Q: The target is diphthine--ammonia ligase from Fulvivirga, possibly just one domain of it, and the binder is a 75-residue minibinder.

Target: MGKKPKIHISWSGGKDSALALHKIQQSDKYEIVGLHTVIEEDSGRVGIHNIKEEFIAAQAEELGLPLTKLYLKKKPMAYDKLMVEYYQSLKAEGIDYVMFGDIFLEDLKDFRESLMRKSGMRGLYPLWKKDSEKLIYEFLSEGFKTKLCAVDAKFIDAQWVGKALDSAFIMEHSNIDPCGENGEYHSFVVDGPIFKNQIPLKVTDKYEHDFTFKVKNKKGEEEVINDKFYFAEFELS

Starting binder: QVVIILEFPAESFPTESFLRFLFSKLKDIADLRYYVNDDGNIVVEFEMPESREDEVQRRIIELAQKFIRNQSLFQ

Backbone model:
């Protein structure tokens, strides 16, 4: 019987990463070495979740796992260099696997696989192609508690941001993917079977942000696209 | 050959991840290049045959919106 292969966790702080980690732990097939999270250097916040890095650190403490914070500059090519160098360093330490929480977006998985190939790492996707409705109810039934940290204004009213992701929310929004895999909502996990203690988050504010881009042709015809999201601001209490 | 231009503020997007996403999805139907304009915005030019213009324009918008909604997964 050989030693368990070592795996590192791409950690977003949301429900998908948490459920995927739980499944890896339950399988008992891998030695879980630690978590890594990409932090926007200028803001100290994580992607579209827009949560502070200290909340990710609080999760890592309650998971009992080491956290590596990877600071990303807003410059061309910085992401490739950062991630390939980091994953190569993990490979050099004898860590061959990275876990990702992706469910069904082929384009996103293809992007991760390109990084894996460049670094000699192998991606593991415990939730891949599973039924979203079954996954969200499994997540809730396992005792995970989450806060809605970002919601798409097109589908979800501002009243929901900062509230718990629960069955009432899911039933109210039958017109979206139940797991929000298309980006309809983003979550932050504060409790569950993988945590030692609940993370005490308090909602202190709500705000909105518009993501705007323009598409135009040489004739000067222009289309402006504006996607609005609602966000909750949190503090540790 | 025709050109479609996508323009967005660099501070609103993780530019490298977004460009790689666009390139991976559109390389077979359009040629891509990018630069930063005088306003500090990222400008991506897509060059394709005129017969593909409407298809490519719709695809650019769809991919950009998909990226916005899922950009945490590119972190």
């Amino acid at each position: 019987m050989g030693k368990k292969p070592k795996i590192h966790i791409s950690w977003s702080g949301g429900k998908d990463s948490a459920l995927a980690l739980h499944k890896i732990q339950q399988s008992d097939k891998y030695e879980i070495v630690g978590l890594h999270t990409v932090i926007e250097e200028d803001s100290g916040r994580v992607g579209i979740h827009n949560i502070k890095e200290e909340f990710i650190a609080a999760q890592a403490e309650e998971l009992g796992l080491p956290l590596t914070k990877l600071y990303l500059k807003k410059k061309p090519m910085a992401y490739d260099k950062l991630m390939v160098e980091y994953y190569q360093s993990l490979k050099a330490e004898g860590i061959d696997y990275v876990m990702f929480g992706d469910i069904f977006l082929e384009d996103l998985k293809d992007f991760r696989e390109s990084l894996m190939r460049k670094s000699g790492m192998r991606g593991l996707y415990p939730l891949w192609k599973k039924d979203s409705e079954k996954l969200i109810y499994e997540f809730l039934s396992e005792g995970f508690k989450t806060k809605l940290c970002a919601v798409d204004a097109k589908f979800i009213d501002a009243q929901w941001v900062g509230k718990a992701l629960d069955s009432a929310f899911i039933m109210e929004h039958s017109n979206i993917d139940p797991c929000g895999e298309n980006g309809e909502y983003h979550s932050f996990v504060v409790d569950g079977p993988i945590f030692k203690n609940q993370i005490p988050l308090k909602v202190t504010d709500k705000y909105e942000h518009d993501f705007t881009f323009k598409v135009k042709n040489k004739k000067g015809e222009e289309e402006v696209i504006n996607d609005k999201f609602y966000f909750a601001e949190f503090e540790l209490s | 050959q025709v050109v479609i231009i996508l323009e967005f503020p660099a501070e609103s997007f993780p530019t490298e991840s977004f460009l790689r996403f666009l390139f991976s999805k559109l390389k077979d139907i359009a040629d891509l290049r990018y630069y930063v304009n005088d306003d500090g915005n990222i400008v991506v030019e897509f060059e394709m045959p005129e017969s593909r213009e409407d298809e490519v324009q719709r695809r650019i918008i769809e991919l950009a919106q998909k990226f916005i909604r899922n950009q945490s997964l590119f972190q």

How does the starting design sit?

A: The binder's first strand pairs with the target's strand at Lys214 and Lys216. Its first helix lies against target residues 77 to 80 and the helix bearing Asp107 and Phe111. Its second helix crosses the target's Phe213 and Ile225, passes Asp152 and Asp227, and ends near Gly47. All structures and binding outcomes here are computed, not measured. The best design so far serves as the template for each round.

Q: Round 1 makes Pro14→Tyr, Ser24→Phe and Arg69→Lys in the binder. Loop residue Pro14 and first-helix Ser24 have no steady contacts, while second-helix Arg69 forms salt bridges with the target's Asp152 and Asp227. Is affinity likely to rise or fall?

A: Likely neither, so the template stays. Tyr14 meets the target's Phe211, and Phe24 covers its Asp110, Phe111 and Ser114, but Lys69 bridges only to Asp152. Gains and losses may cancel.

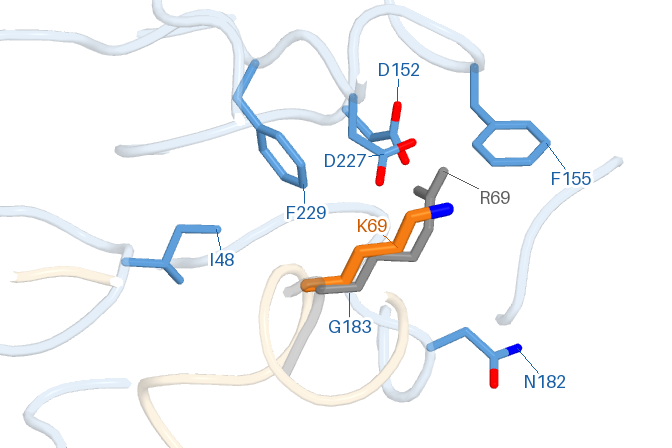
Arg69→Lys near the target's Asp152 and Asp227, with the old side chain gray, the new one orange and target residues blue. Dashes in these pictures mark polar contacts in a single prediction; the discussion ignores those that don't recur across predictions.

Q: I only have budget for improvements. Round 2 pairs Arg69→Lys with Phe23→Tyr, at a first-helix position with no steady contact. Does it qualify?

A: It doesn't; predicted binding is flat. Tyr23 reaches the target's Met77, and Lys69 again holds Asp152 without Asp227. Lysine seems a tolerable substitute, probably because it keeps the charge.

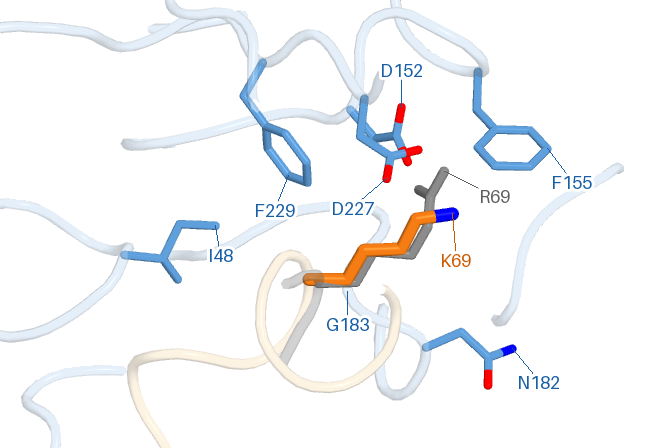
Arg69→Lys beside the target's Asp152, Asp227 and Phe229.

Q: I'm deciding whether to order round 3, Phe8→Tyr with Gln75→Asn. Strand residue Phe8 rests on the target's Phe213, and terminal Gln75 on its Gly47. Better or worse than the template?

A: Neither; it is predicted to bind about the same, and the template stays. Tyr8 keeps the aromatic contact, while Asn75 shifts to the target's Val38, apparently an even trade.

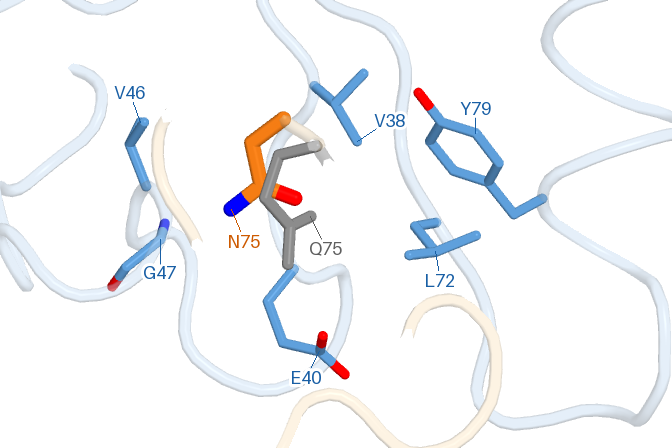
Gln75→Asn near the target's Val38 and Gly47.

Q: Assess round 4, Arg69→Glu with Leu73→Phe. Arg69 holds the two target aspartates, and Leu73, late in the second helix, touches the target's Leu108 and Arg112.

A: Likely a large loss of affinity. The prediction finds no reliable placement for the binder, so new contacts can't be described. Glutamate would plausibly be repelled by the aspartates, though the bulkier Phe73 may share the blame.

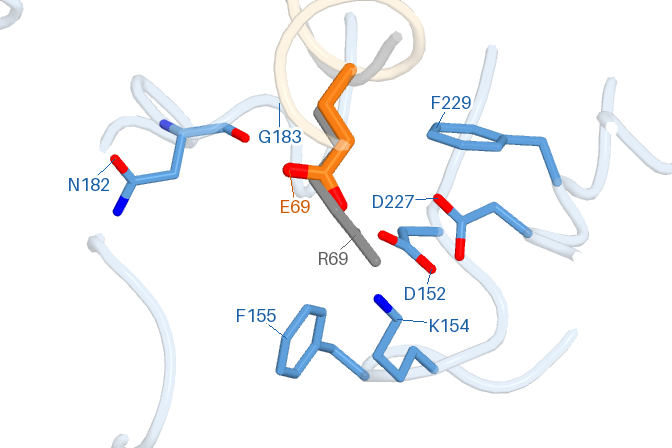
Arg69→Glu with the target's Asp152, Lys154 and Asp227.

Q: Round 5 is Glu16→Trp with Ser17→Trp, in the first helix. Glu16 hydrogen-bonds to the target's backbone at Ala78, Tyr79 and Asp80, and Ser17 grazes its Tyr79 and Phe111. Does this make my budget?

A: No; predicted binding goes down. Trp17 lies against the target's Tyr79 and Phe111, but Trp16 finds only its Pro76. The added bulk probably cannot repay the lost hydrogen bonds.

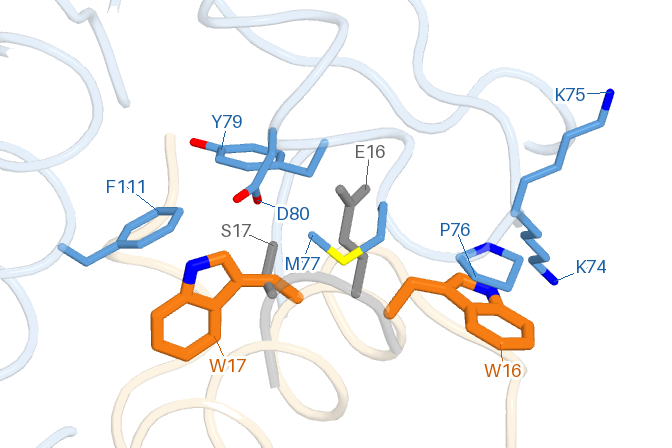
Glu16→Trp and Ser17→Trp near the target's Pro76, Tyr79 and Phe111.

Q: Round 6 combines Ser24→Phe, Gln71→Ser and Gln75→Asn. Ser24 has no steady partner, second-helix Gln71 touches the target's Ile48, and Gln75 its Gly47. Better or worse?

A: Better; predicted binding improves, and this becomes the template. Phe24 covers the target's Asp110, Phe111 and Ser114. Ser71 hydrogen-bonds to the backbone of its Ile48, and Asn75 bonds with its Ser10, Val38 and Arg112. The shorter polar side chains may let the tail settle closer. Phe24 and Asn75 each appear in an earlier neutral round, so the combination may matter.

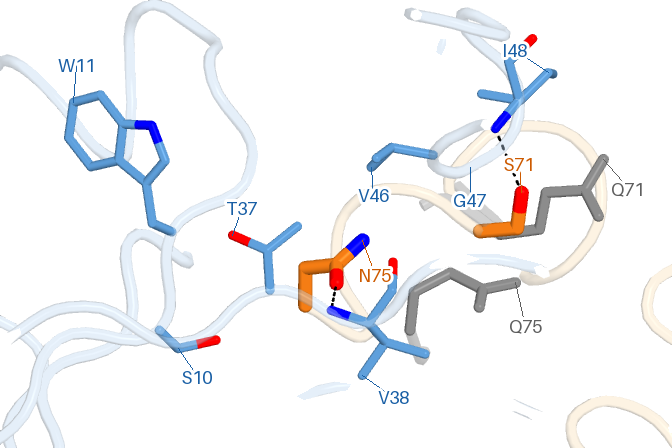
Gln75→Asn and Gln71→Ser near the target's Ser10, Val38 and Ile48.

Q: Assess round 7, Tyr34→Trp with Leu63→Ala. Tyr34, on the second strand, brushes the target's Pro76, and second-helix Leu63 rests against its Asp107.

A: Likely to lose affinity. Neither new residue holds a steady contact, and salt bridges from binder Lys25 and Arg59 to the target's Asp110 and Asp107, respectively, disappear. Leucine may help support that acidic patch's partners.

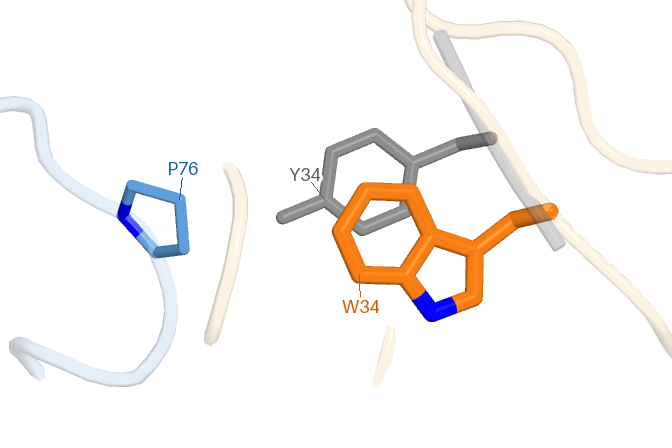
Tyr34→Trp beside the target's Pro76.

Q: Round 8 has Phe8→Tyr, Ser12→Asn and Lys25→Asn. Phe8 touches the target's Phe213, loop residue Ser12 skims its His209 and Phe211, and first-helix Lys25 bridges to its Asp107 and Asp110. Does it qualify?

A: It doesn't; modelled binding falls. Tyr8 keeps its contact, Asn12 has no steady one, and Asn25 hardly reaches the target's Asp107. The missing salt bridges are the likeliest cause.

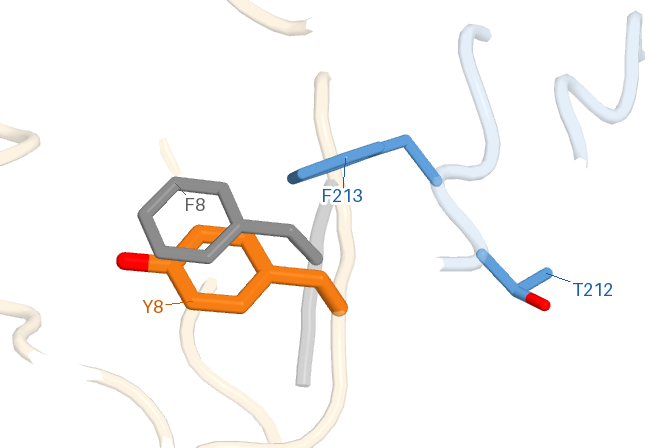
Phe8→Tyr beside the target's Thr212 and Phe213.

Q: Should I order round 9, Ile5→Met with Phe21→Arg? Ile5 pairs through its backbone with the target's Lys216, and first-helix Phe21 nestles against its Asp107, Leu108 and Phe111.

A: No; binding is predicted to be far worse. Met5 preserves the strand pairing, but Arg21 only brushes the target's Asp107 and Leu108. Despite the nearby acid, this spot probably needs a hydrophobic side chain.

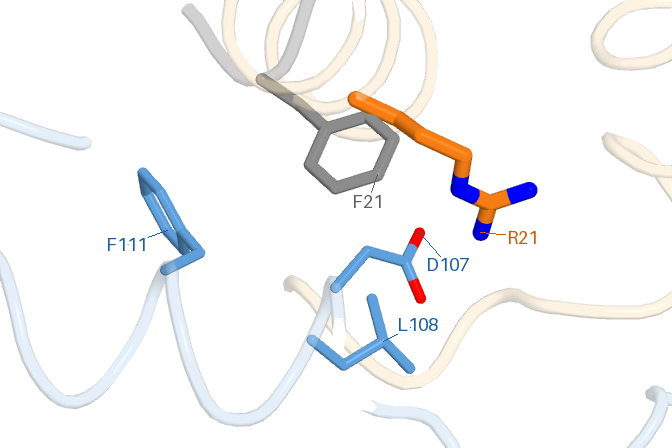
Phe21→Arg near the target's Asp107, Leu108 and Phe111.

Q: Assess round 10: Glu7→Val, Gln65→Met and Asn75→Thr. Glu7 pairs with the backbone of the target's Lys214, second-helix Gln65 touches its Phe213 and Ile225, and Asn75 bonds with its Ser10, Val38 and Arg112.

A: Affinity is likely to drop. Val7 keeps the pairing, and Met65 touches the target's Phe213 and Asp227. Thr75 retains only the hydrogen bond to Ser10, so a looser tail may contribute.

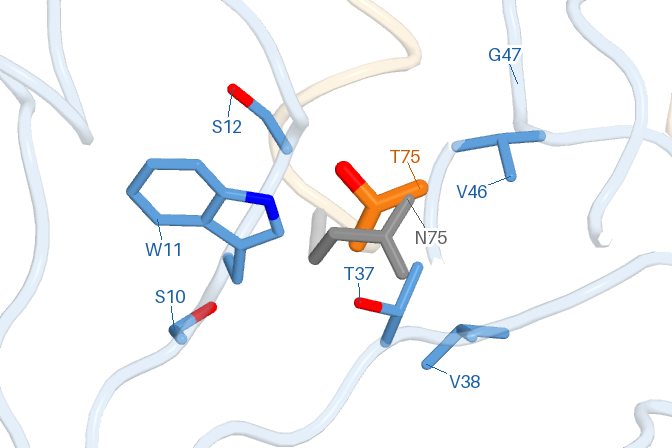
Asn75→Thr among the target's Ser10, Val38 and Val46.

Q: Round 11 brings Arg20→Asp, Phe23→Tyr and Ser72→Tyr. First-helix Arg20 bridges to the target's Asp80 but sits near its Lys118. Phe23 has no steady contact, and second-helix Ser72 grazes the target's Ser12 and residues 47 to 49. Is it worth my budget?

A: It qualifies; predicted binding goes up, making this the template. Asp20 hydrogen-bonds to the target's backbone at Tyr79 and Asp80, and the like-charge pairing with Lys118 is gone. Tyr72 reaches the target's Ser12, His49 and His186, apparently filling space serine leaves empty. Tyr23 has no steady partner, so the other two are likelier contributors, though neither is isolated.

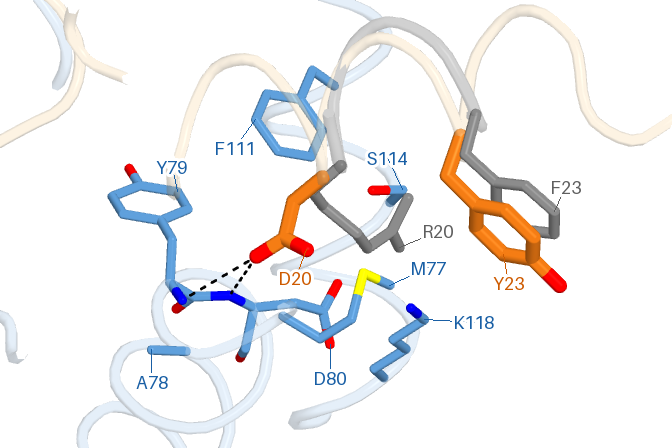
Arg20→Asp and Phe23→Tyr near the target's Met77, Tyr79, Asp80 and Lys118.

Q: Round 12 is Glu16→Ile with Leu73→Ile. Glu16 now lies against the target's Leu72 and Lys74, and Leu73's backbone bonds to its Arg112. Better or worse?

A: Worse; predicted binding drops. Ile73 keeps that bond and touches the target's Leu108, but Ile16 makes only glancing contact with its Leu72 and Tyr79. As with tryptophan, a hydrophobic residue at binder position 16 seems a poor match for exposed backbone.

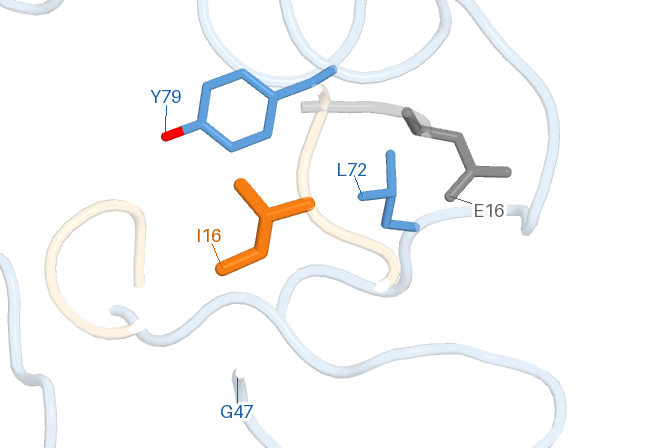
Glu16→Ile near the target's Leu72 and Tyr79, with the old binder laid onto the new pose.

Q: Assess round 13, Glu7→Met with Asn70→Ala. Glu7 pairs with the target's Lys214, while second-helix Asn70 touches its Leu108 and bonds to the backbone of its Glu181.

A: Likely to lose affinity. Met7 still pairs, but Ala70 cannot make the side-chain hydrogen bond, and neighboring binder Arg69 loses the target's Asn182 and Phe229. Asparagine may steady this end of the helix.

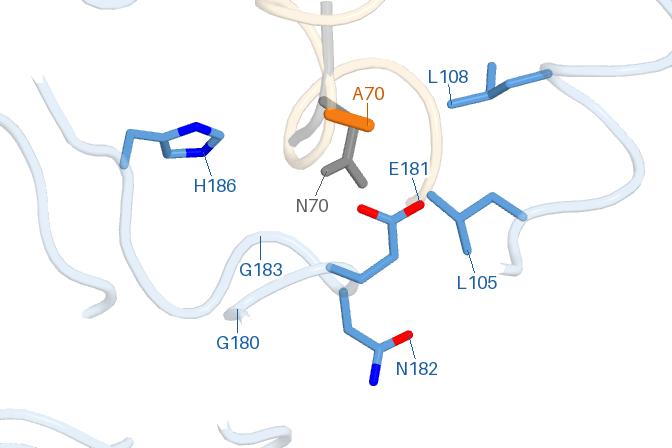
Asn70→Ala near the target's Leu108, Glu181 and His186.

Q: Round 14 makes Leu6→Ile and Lys66→Ser. Strand residue Leu6 touches the target's Phe213, and second-helix Lys66 bridges to its Asp107. Does it qualify?

A: No; computed binding goes down. Ile6 moves to the target's Val215, and Ser66 only skims its Leu105 and Leu108. Losing either the Phe213 contact or the salt bridge could explain it.

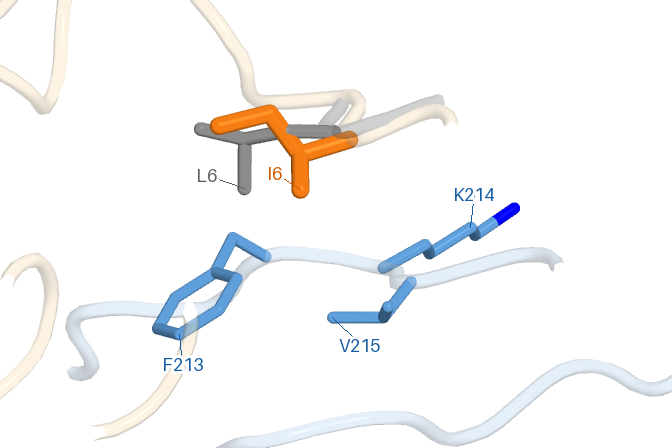
Leu6→Ile beside the target's Phe213 and Val215.

Q: I'm considering round 15: Lys25→Arg, Ala64→Gln and Ile68→Val. Lys25 bridges to the target's Asp107 and Asp110. In the second helix, Ala64 and Ile68 both meet its Phe213, and Ile68 also its Phe211. Better or worse?

A: Worse, by prediction. All three positions keep their partners, so their contacts don't explain it. Binder Ile61 and Gln65 lose the target's Val215 and Phe213, respectively, hinting at a disturbed helix fit.

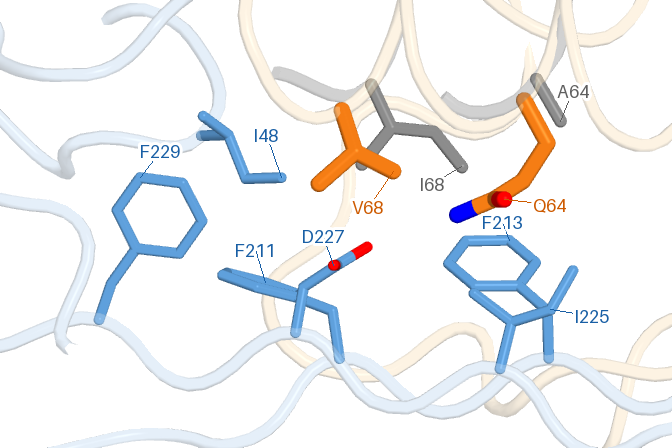
Ile68→Val and Ala64→Gln near the target's Phe211 and Phe213.

Q: Assess round 16: Lys25→Gln, Ala64→Val and Arg69→Lys. Lys25 and Arg69 each bridge to their pair of target aspartates, and Ala64 touches the target's Phe213.

A: Likely to lose affinity. Gln25 trades its salt bridges for a hydrogen bond to the backbone of the target's Asp107. Val64 keeps Phe213, and Lys69 bridges only to Asp152. Since Lys69 is tolerated earlier, I suspect the lost charge at 25 or extra bulk at 64.

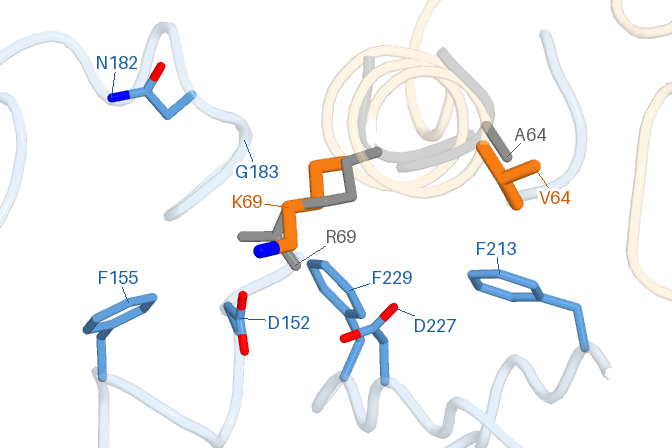
Arg69→Lys and Ala64→Val near the target's Asp152, Phe213 and Asp227.

Q: Round 17 is Phe24→Ser with Ile61→Trp. Phe24 covers the target's Asp110, Phe111 and Ser114, and second-helix Ile61 sits against its Val215 and Ile225. Does it make the budget?

A: It doesn't; predicted binding falls sharply. Ser24 keeps only the target's Phe111. Trp61 leaves its Val215 for Glu223, Val224 and Ile225, while binder Gln57 and Gln65 also lose hydrophobic partners. Tryptophan may pry the helix away, compounding the loss of the phenylalanine.

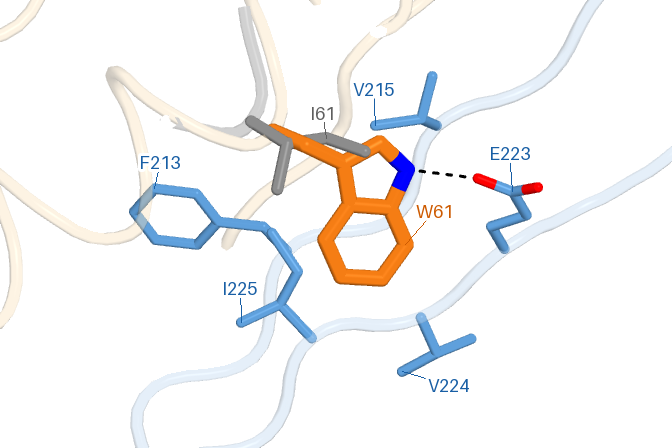
Ile61→Trp near the target's Val215, Glu223 and Ile225.

Q: Should I order round 18, Glu16→Ser with Arg69→Lys? Glu16 touches the target's Leu72 and Lys74, and Arg69 bridges to its Asp152 and Asp227.

A: Yes; predicted binding improves, and both mutations carry forward. Ser16 hydrogen-bonds to the target's backbone at Lys75, Ala78 and Tyr79, and binder Thr15 and Leu19 now meet its Pro76. Lys69 keeps both salt bridges this time. A small polar residue probably lets the first helix tuck in, although serine is never tried alone.

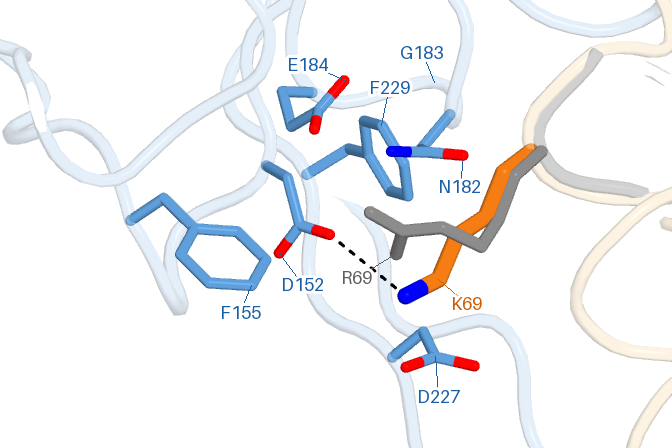
Arg69→Lys with the target's Asp152, Asp227 and Phe229.

Q: Which design comes out best?

A: The round 18 design, predicted to bind far better than the start, with a confidently modelled interface. It carries Glu16→Ser, Arg20→Asp, Phe23→Tyr, Ser24→Phe, Arg69→Lys, Gln71→Ser, Ser72→Tyr and Gln75→Asn.

Final binder: QVVIILEFPAESFPTSSFLDFLYFKLKDIADLRYYVNDDGNIVVEFEMPESREDEVQRRIIELAQKFIKNSYLFN

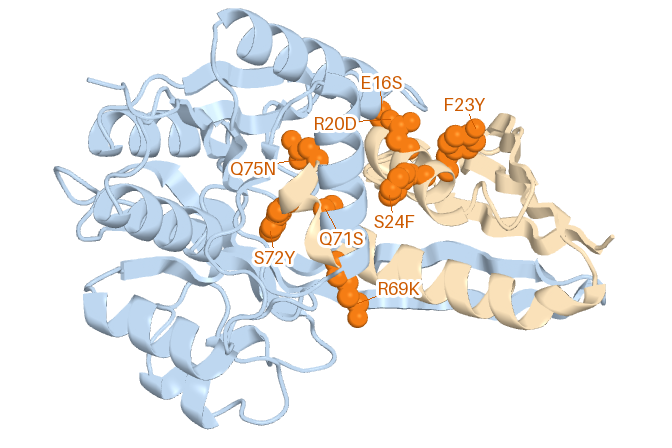
The whole final complex, with the target pale blue, the binder pale orange and side chains that differ from the start as orange spheres.

Q: What does this target want from a binder?

A: Mutations always come in groups here, so single-position preferences are inferences. The predictions favor a strand paired with the target's Lys214 and Lys216, with binder Leu6, Ile61, Ala64 and Ile68 fitted over the hydrophobic surface around its Phe213. They favor aromatic rings at binder positions 21 and 24 against the target's Phe111, and at 72 near its His49 and His186.

Positive charges at binder positions 25 and 66 suit the target's Asp107, and one at 69 suits its Asp152 and Asp227. Short polar residues are favored where target backbone is available: binder Ser16, Asp20, Asn70, Ser71 and Asn75.

The predictions argue against an acid at binder position 69, arginine at 21, hydrophobic residues at 16, extra bulk at 61 or 64, and removing the positive charges that face the target's aspartates.